User: This site poses a mixed chemical problem. Greasy and aromatic side chains on the target's helices have to be covered, yet acids, a positive charge and strand backbone sit close by and need polar partners. The target is an N-acetyltransferase domain-containing protein from Leminorella, and the starting binder is a nanobody.
Target: MNVILVKTEPDDVWLAESLSQYNTADYYAKYGISWKTHLFTTNWEMRENYRVVYDDTHVGFLMLEAEPESGELYIHDLQLDKAYQRRGIGSQVLTLIERLARQREIQHLRLSVFIDSPAQALYGSRGFVVVNQNESRVSLYKRL
Starting nanobody: EVQLVESGGGLVQAGGSLRLSCVASGITLSNSFLAWYRQPPGNERDWVATIIDSFTIYADSVKGRFTVSRDNAKNTLYLQMNSLEPEDTATYYCWDFQRNIWGQGTLVTVSS
What does the starting interface look like, and how far can the answers be trusted?

Reply: Everything said here about structure and binding is computed, and none of it has been measured. Numbering runs straight along each chain. In the starting model, CDR2 covers the helix side: T50 hydrogen-bonds the target's S18, I52 sits against S18, L19 and Y22, D53 hydrogen-bonds Y22, F55 lies on Q21 and Y22, and I57 touches S18 and Q21. F33 in CDR1 covers L15 and L19. In CDR3, W95 and F97 bury L15, and F97 also reaches R51, H58, V59 and F61. Q98 and N100 supply polar contacts to the strands and the D81 loop. Framework residues Y37, R45 and W47 meet D11, L15 and W14. This design is the first reference.

User: Take T50D in CDR2 with Q98L in CDR3. What is the expected binding outcome relative to the reference?

Reply: Likely impaired, and by a wide margin, so the reference stays. T50 hydrogen-bonds the target's S18. Q98 pairs backbone to backbone with H58, rests on T57 and hydrogen-bonds D81. The variant has no dependable predicted placement, so its new contacts can't be read. One plausible factor is that L98's side chain cannot hydrogen-bond D81, though T50D may matter as much.

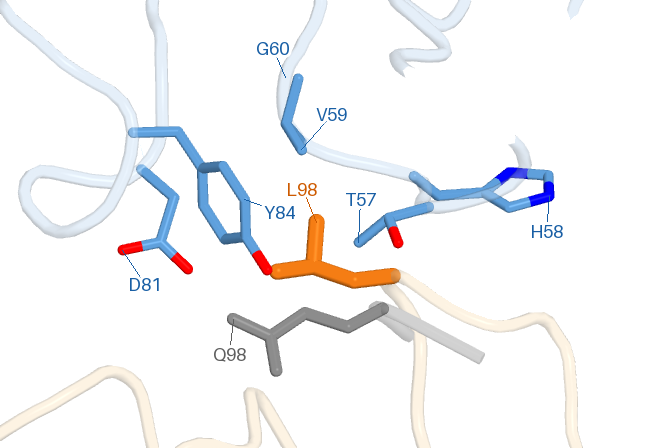
Q98L, with the old side chain in gray, the new one in orange and target residues including T57, H58 and D81 in blue, the variant being laid onto the earlier pose. Only one of the repeated predictions is pictured each time, with dashes for its possible hydrogen bonds; the text follows the consensus of the predictions, so the two can differ.

User: How would D53E plus F55R, both in CDR2, change the binder's engagement with the target?

Reply: It is predicted to weaken engagement severely, and the reference is kept. D53 loses its hydrogen bond to the target's Y22, as E53 finds no lasting partner. F55 leaves Q21 and Y22, and R55 forms a salt bridge with D26 instead. Contacts from I52 to L19, I57 to Q21 and F97 to V59 also disappear. The new charge pair probably doesn't repay the lost aromatic cover, but the two mutations aren't separated.

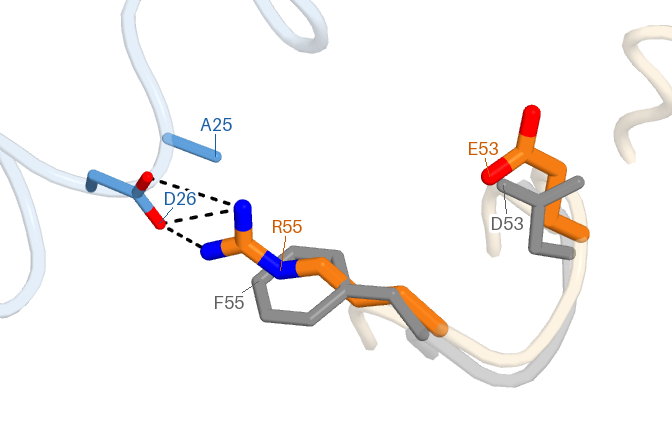
D53E and F55R near the target's A25 and D26, with the old binder laid onto the new pose.

User: How does the CDR3 variant W95N, F97N fare against the target compared with the reference?

Reply: It is predicted to fare worse, so it isn't carried forward. W95 covers the target's L15, and N95 holds nothing steadily. F97 spans L15, R51, H58, V59 and F61, while N97 keeps only L15 and adds a hydrogen bond to H58. Q98 gains a side-chain hydrogen bond to H58's backbone, but Y37 loses its contacts with D11 and L15, and R45 loses its salt bridge with D11. Small polar side chains likely cover this greasy surface poorly.

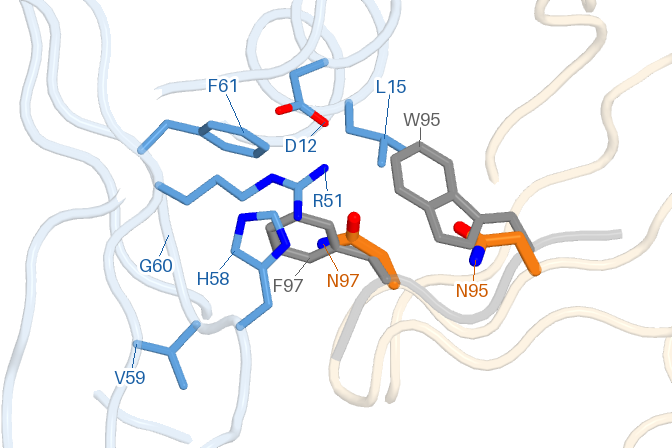
W95N and F97N beside the target's L15, R51, H58, V59 and F61.

User: What is the net effect on binding when the reference takes N31G and F33I, both in CDR1?

Reply: A net gain in binding is predicted, and this variant becomes the new reference. N31 has no steady contact, and G31 only grazes the target's D81. F33 sits on L15 and L19, whereas I33 shifts to D81. F97 also gives up its contact with R51. The listed contacts don't explain the gain, and the pair doesn't show which mutation brings it.

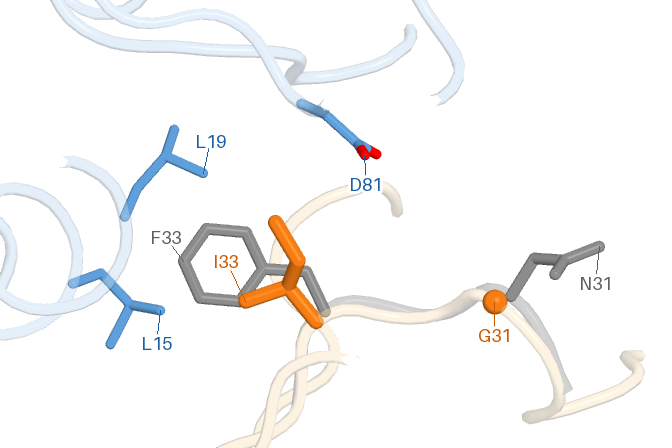
N31G and F33I, drawn with the target's L15, L19 and D81.

User: Thinking about D53Y in CDR2 with N100H in CDR3. Worth it?

Reply: Probably not; binding is predicted to fall sharply, and the reference stands. D53 hydrogen-bonds the target's Y22 and also touches its side chain. N100 hydrogen-bonds R51 and lies against H58. No reliable arrangement is predicted for Y53 or H100. Both mutations put a larger ring where a compact polar side chain was, which may be hard to accommodate, but the model doesn't say which one does the damage.

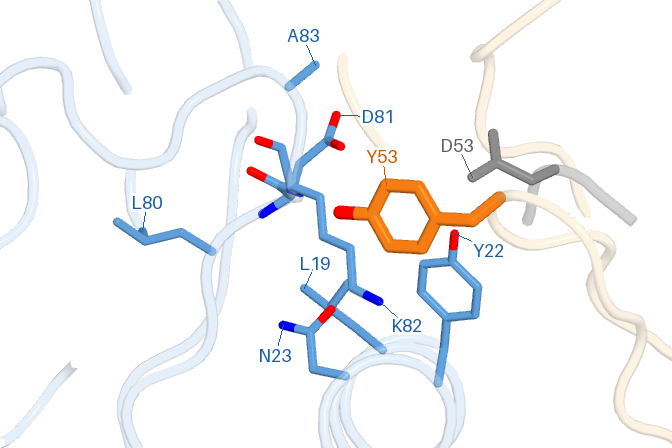
D53Y near the target's L19, Y22 and D81, with the variant laid onto the earlier pose.

User: Give me a verdict on A35S in CDR1 with Q98K in CDR3: a help, a hindrance, or neither for binding?

Reply: A hindrance, by prediction, so the reference is unchanged. Position 35 makes only a marginal contact with the target's L15, before and after. K98 keeps the backbone pairing with H58 and the contact with T57, but loses Q98's hydrogen bond to D81. I33 gains L15, while Y37 loses L15 and W95 loses R51. The missing D81 bond is a likely contributor; lysine's positive charge near that acid doesn't restore it in the model.

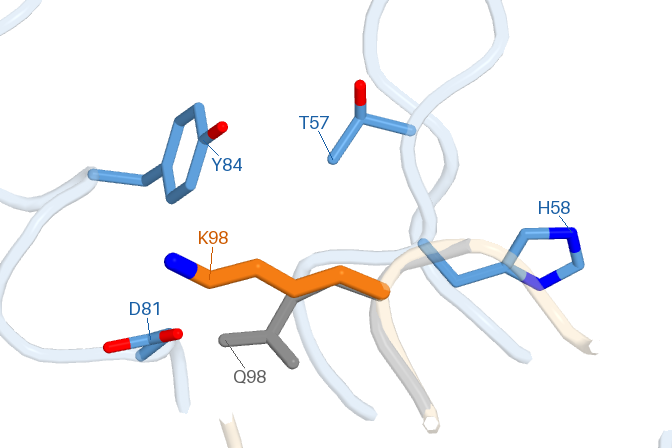
Q98K with the target's T57, H58, D81 and Y84.

User: Now I33R in CDR1 with F55V in CDR2. What binding outcome is expected relative to the reference?

Reply: Likely impaired, again heavily, and the reference holds. I33 rests on the target's D81, and F55 covers Q21 and Y22. Neither replacement has a trustworthy modelled position. V55 is smaller and has no ring, so it probably offers Y22 less cover. R33 could in principle attract D81, but any such benefit doesn't show in the prediction.

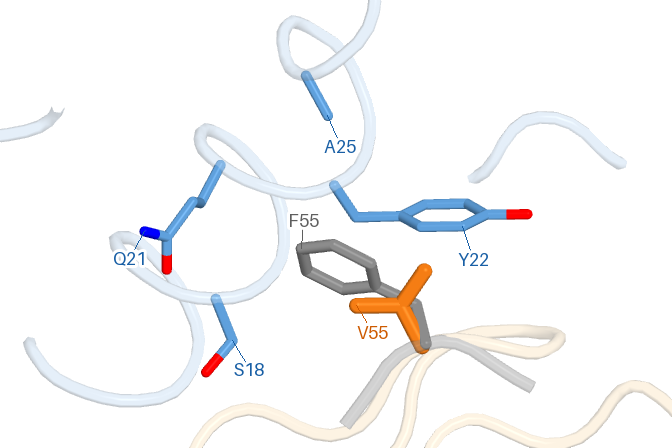
F55V facing the target's S18, Q21 and Y22, with the variant laid onto the earlier pose.

User: How would I52Y in CDR2 and N100W in CDR3 change engagement with the target?

Reply: Engagement is predicted to weaken greatly, so neither mutation is kept. I52 nestles against the target's S18, L19 and Y22, while N100 hydrogen-bonds R51 and touches H58. The model settles on no clear placement for the variant. Both new side chains are much bulkier, and crowding is a reasonable suspicion rather than something the contacts demonstrate.

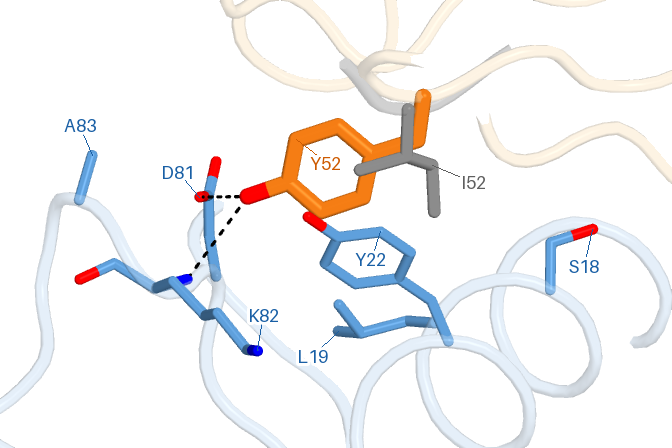
I52Y near the target's S18, L19, Y22 and D81.

User: And the CDR2 variant I52F, F55H: how does it fare against the target compared with the reference?

Reply: Much worse, according to the prediction, and the reference remains. Here the contacts are readable. F52 keeps the target's S18 and Y22 but loses L19, and H55 keeps Y22 but loses Q21. Histidine still has a ring, though a smaller and more polar one than phenylalanine. The reduced cover of the helix fits the direction of the result, but seems modest for so large a drop.

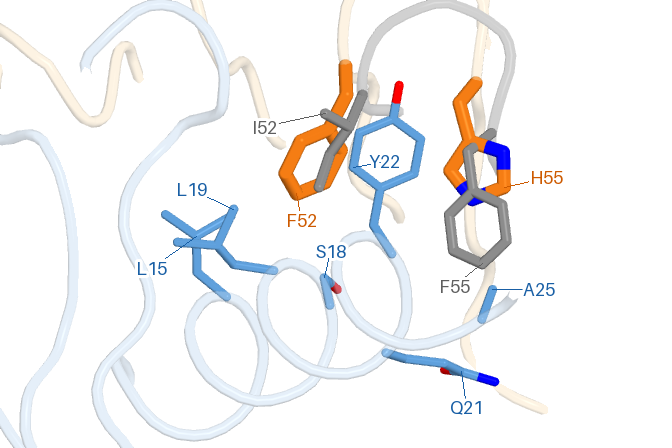
I52F and F55H against the target's S18, L19, Q21 and Y22.

User: What is the net effect on binding if I52R and D53F, neighbors in CDR2, go into the reference?

Reply: A large net loss in binding is predicted, leaving the reference as it was. I52 gives greasy contact to the target's S18, L19 and Y22, and D53 hydrogen-bonds Y22. The new side chains can't be placed with confidence. Putting a charge where I52 meets L19 is probably unfavorable, and F53 cannot replace D53's side-chain hydrogen bond. The shares of blame remain unknown.

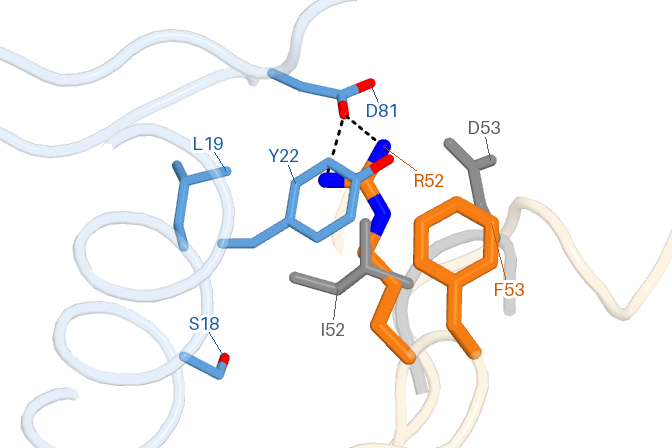
I52R and D53F with the target's S18, L19, Y22 and D81.

User: Thinking about I57F in CDR2 with Q98N in CDR3. Worth it?

Reply: Probably, yes. A gain in binding is predicted, and both mutations enter the reference. I57 touches only the target's S18 in the current model, while F57 covers S18, Q21 and Y22. N98 gives up T57 but keeps the backbone pairing with H58 and the hydrogen bond to D81, and its side chain adds one to H58's backbone. I33 gains L15; Y37 loses L15 and F55 loses Q21. Wider aromatic cover and the extra polar contact both fit the gain, but neither is isolated.

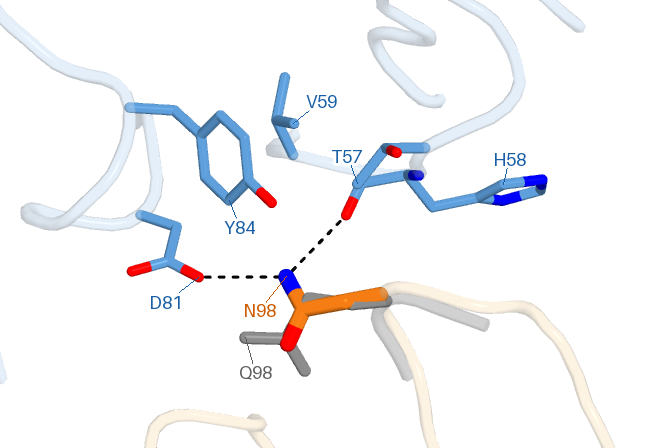
Q98N with the target's T57, H58, V59 and D81.

User: What's your verdict on I52V in CDR2 with N100I in CDR3: a help, a hindrance, or neither?

Reply: A hindrance, and a large one by prediction, so the reference carries on. I52 fills the space by the target's S18, L19 and Y22. N100 hydrogen-bonds R51 and meets H58. The variant's binding arrangement is unclear. I100 has no side-chain group to hydrogen-bond R51, which may contribute, while V52 is a little smaller than I52. The pair leaves their effects tangled.

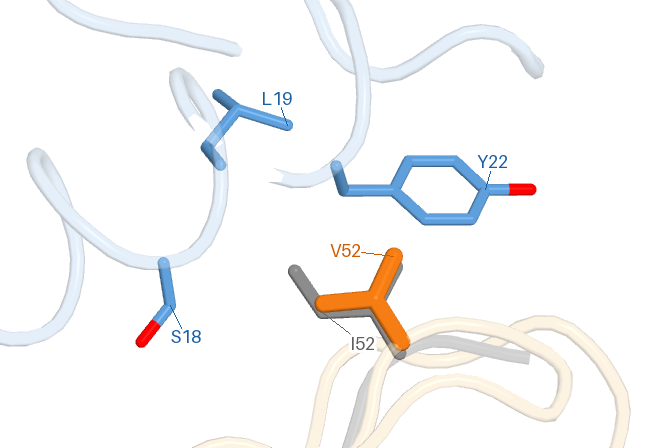
I52V beside the target's S18, L19 and Y22.

User: D53E comes up again in CDR2, now with F55Y. What is the expected binding outcome relative to the reference?

Reply: Likely comparable, so there is no reason to replace the reference. E53 keeps D53's hydrogen bond to the target's Y22, though not the closer side-chain contact. Y55 stays against Y22, as F55 does. Keeping both the acid and the aromatic ring plausibly explains why little changes.

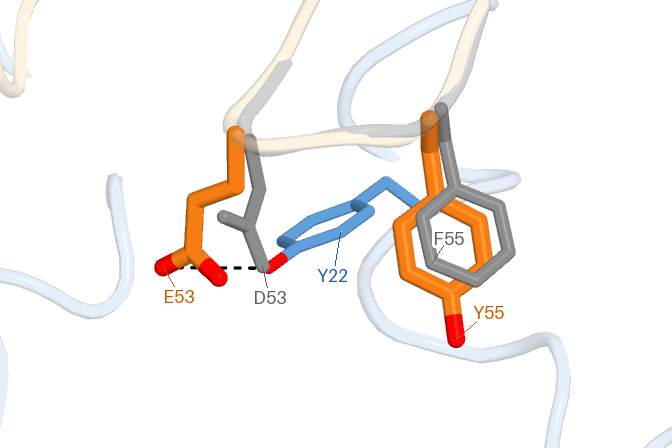
D53E and F55Y facing the target's Y22.

User: How would G31N in CDR1, which restores the starting residue, and D53G in CDR2 change engagement?

Reply: Engagement is predicted to stay about the same, and the reference is retained. N31 grazes the target's D81 just as G31 does. G53 drops every steady contact with Y22, including the hydrogen bond. The D53 contact therefore looks dispensable in this design, unless G31N quietly offsets its loss.

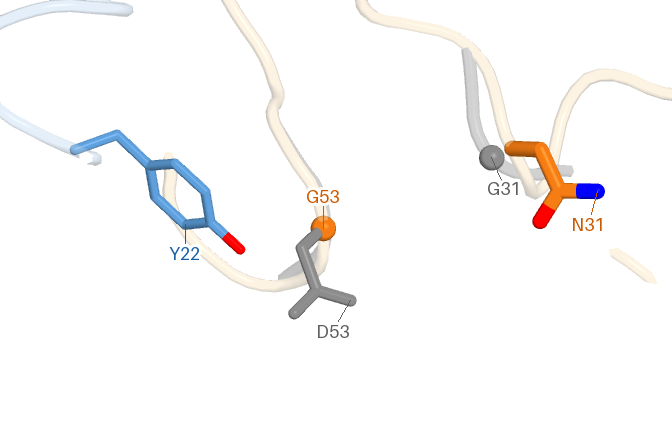
G31N and D53G, drawn with the target's Y22.

User: How does I52T in CDR2 with N100A in CDR3 fare against the target, compared with the reference?

Reply: It is predicted to fare far worse, and it is set aside. The reference has I52 against the target's S18, L19 and Y22, and N100 bonded to R51 and touching H58. No firm placement emerges for the variant. T52 is smaller and more polar than isoleucine, and A100's side chain cannot hydrogen-bond R51. Either loss could matter.

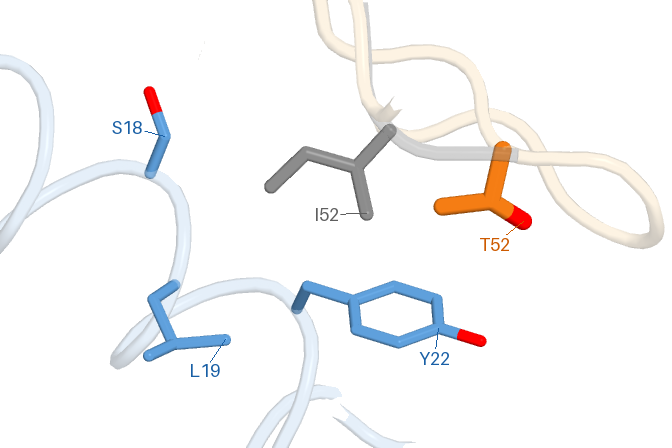
I52T near the target's S18, L19 and Y22.

User: What is the net effect on binding of F55D in CDR2 with F97Y in CDR3?

Reply: A large net loss in binding is predicted, so the reference stays put. The contacts alone would not suggest it. D55 still touches the target's Y22. Y97 keeps L15, H58, V59 and F61 and adds a hydrogen bond to G60's backbone, although N100 loses its bond to R51. Trading an aromatic ring for a charge at position 55 is a possible cause, but F97Y isn't cleared.

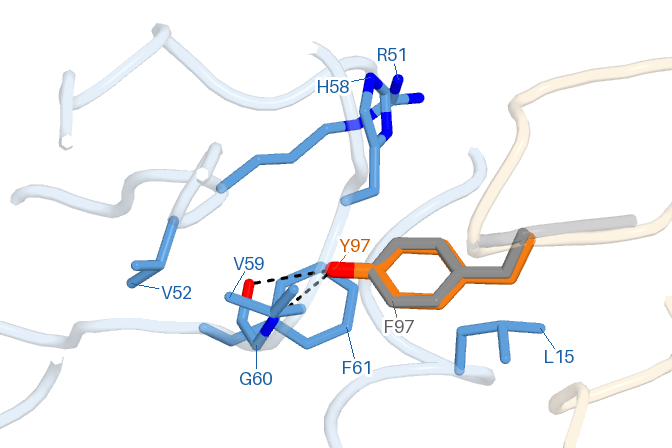
F97Y with the target's L15, H58, V59, G60 and F61.

User: Thinking about I52L and F55L, both in CDR2. Worth it?

Reply: Probably not; binding is predicted to fall steeply, and the reference survives. L52 still meets the target's S18, L19 and Y22, L55 still meets Y22, and F97 even gains G60. These contacts don't account for the drop. The missing ring at position 55 may play a part, but the subtle change at 52 could too.

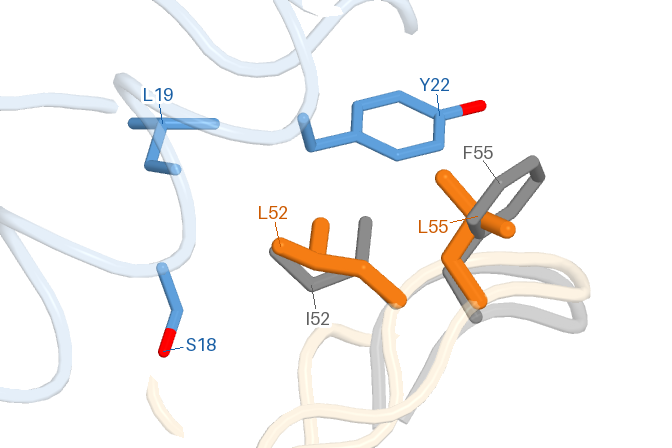
I52L and F55L against the target's S18, L19 and Y22.

User: And I52W in CDR2 with N100Q in CDR3: a help, a hindrance, or neither for binding?

Reply: A hindrance, with a large predicted loss, so the reference is not replaced. I52 lies on the target's S18, L19 and Y22, and N100 bonds R51 and touches H58. The variant's new contacts can't be resolved. W52 is far larger than isoleucine and may not fit. Q100 retains an amide but is longer, and that chemistry doesn't rescue the pair.

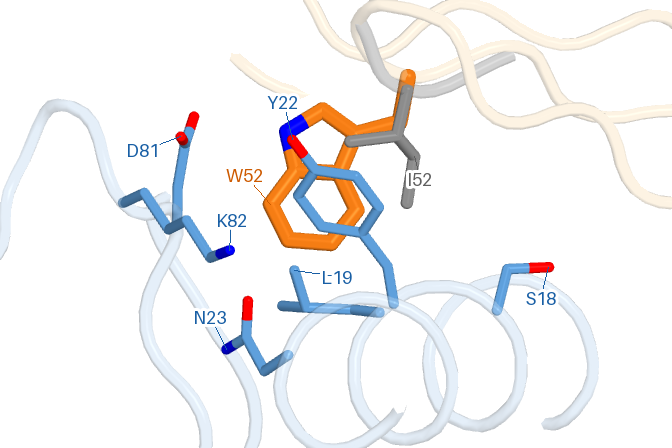
I52W near the target's S18, L19, Y22 and D81, with the variant laid onto the earlier pose.

User: Which design stands at the end, and what does this target want from a binder?

Reply: The best design is the reference carrying N31G, F33I, I57F and Q98N, and it is predicted to bind better than the start.
Final nanobody: EVQLVESGGGLVQAGGSLRLSCVASGITLSGSILAWYRQPPGNERDWVATIIDSFTFYADSVKGRFTVSRDNAKNTLYLQMNSLEPEDTATYYCWDFNRNIWGQGTLVTVSS

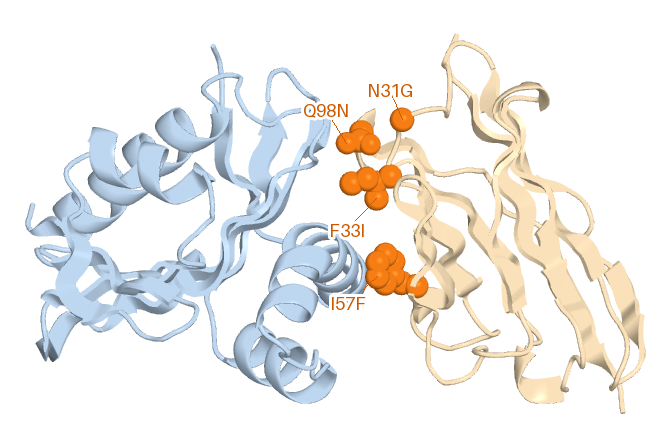
The whole final complex, with the target in pale blue, the binder in pale orange and the side chains changed from the start as orange spheres.

The predictions favor a greasy, well-fitted CDR2 over the target's S18, L19, Q21 and Y22. Keep isoleucine at 52: every replacement tried, whether larger, smaller, polar or merely reshaped, comes with a large predicted loss, though always alongside another mutation. At 55, keep phenylalanine or perhaps tyrosine; variants with arginine, valine, histidine, aspartate or leucine all do far worse. Phenylalanine at 57 belongs to a favorable pair and broadens the aromatic cover. Position 53 looks more forgiving, since glutamate and glycine each appear in a variant that holds level, but its larger aromatic replacements appear only in poor pairs.

In CDR3, W95 and F97 cover L15, and F97 extends over H58, V59 and F61. Avoid swapping both for asparagine, and treat even F97Y with caution. Position 98 wants a compact polar side chain that can reach D81 while the backbone pairs with H58: asparagine sits in an improved pair, while leucine and lysine sit in worse ones. N100, bonded to R51 and resting on H58, is best left alone, because all five variants that change it fare far worse, though none tests it by itself.

In CDR1, G31 and I33 arrive together in a gain the contacts don't explain, and arginine at 33 appears only in a poor pair. T50's hydrogen bond to S18 is worth keeping, although its one replacement, aspartate, came with Q98L. Y37 and W47 meet D11 and W14 in the final model, but neither was varied, so their importance remains open.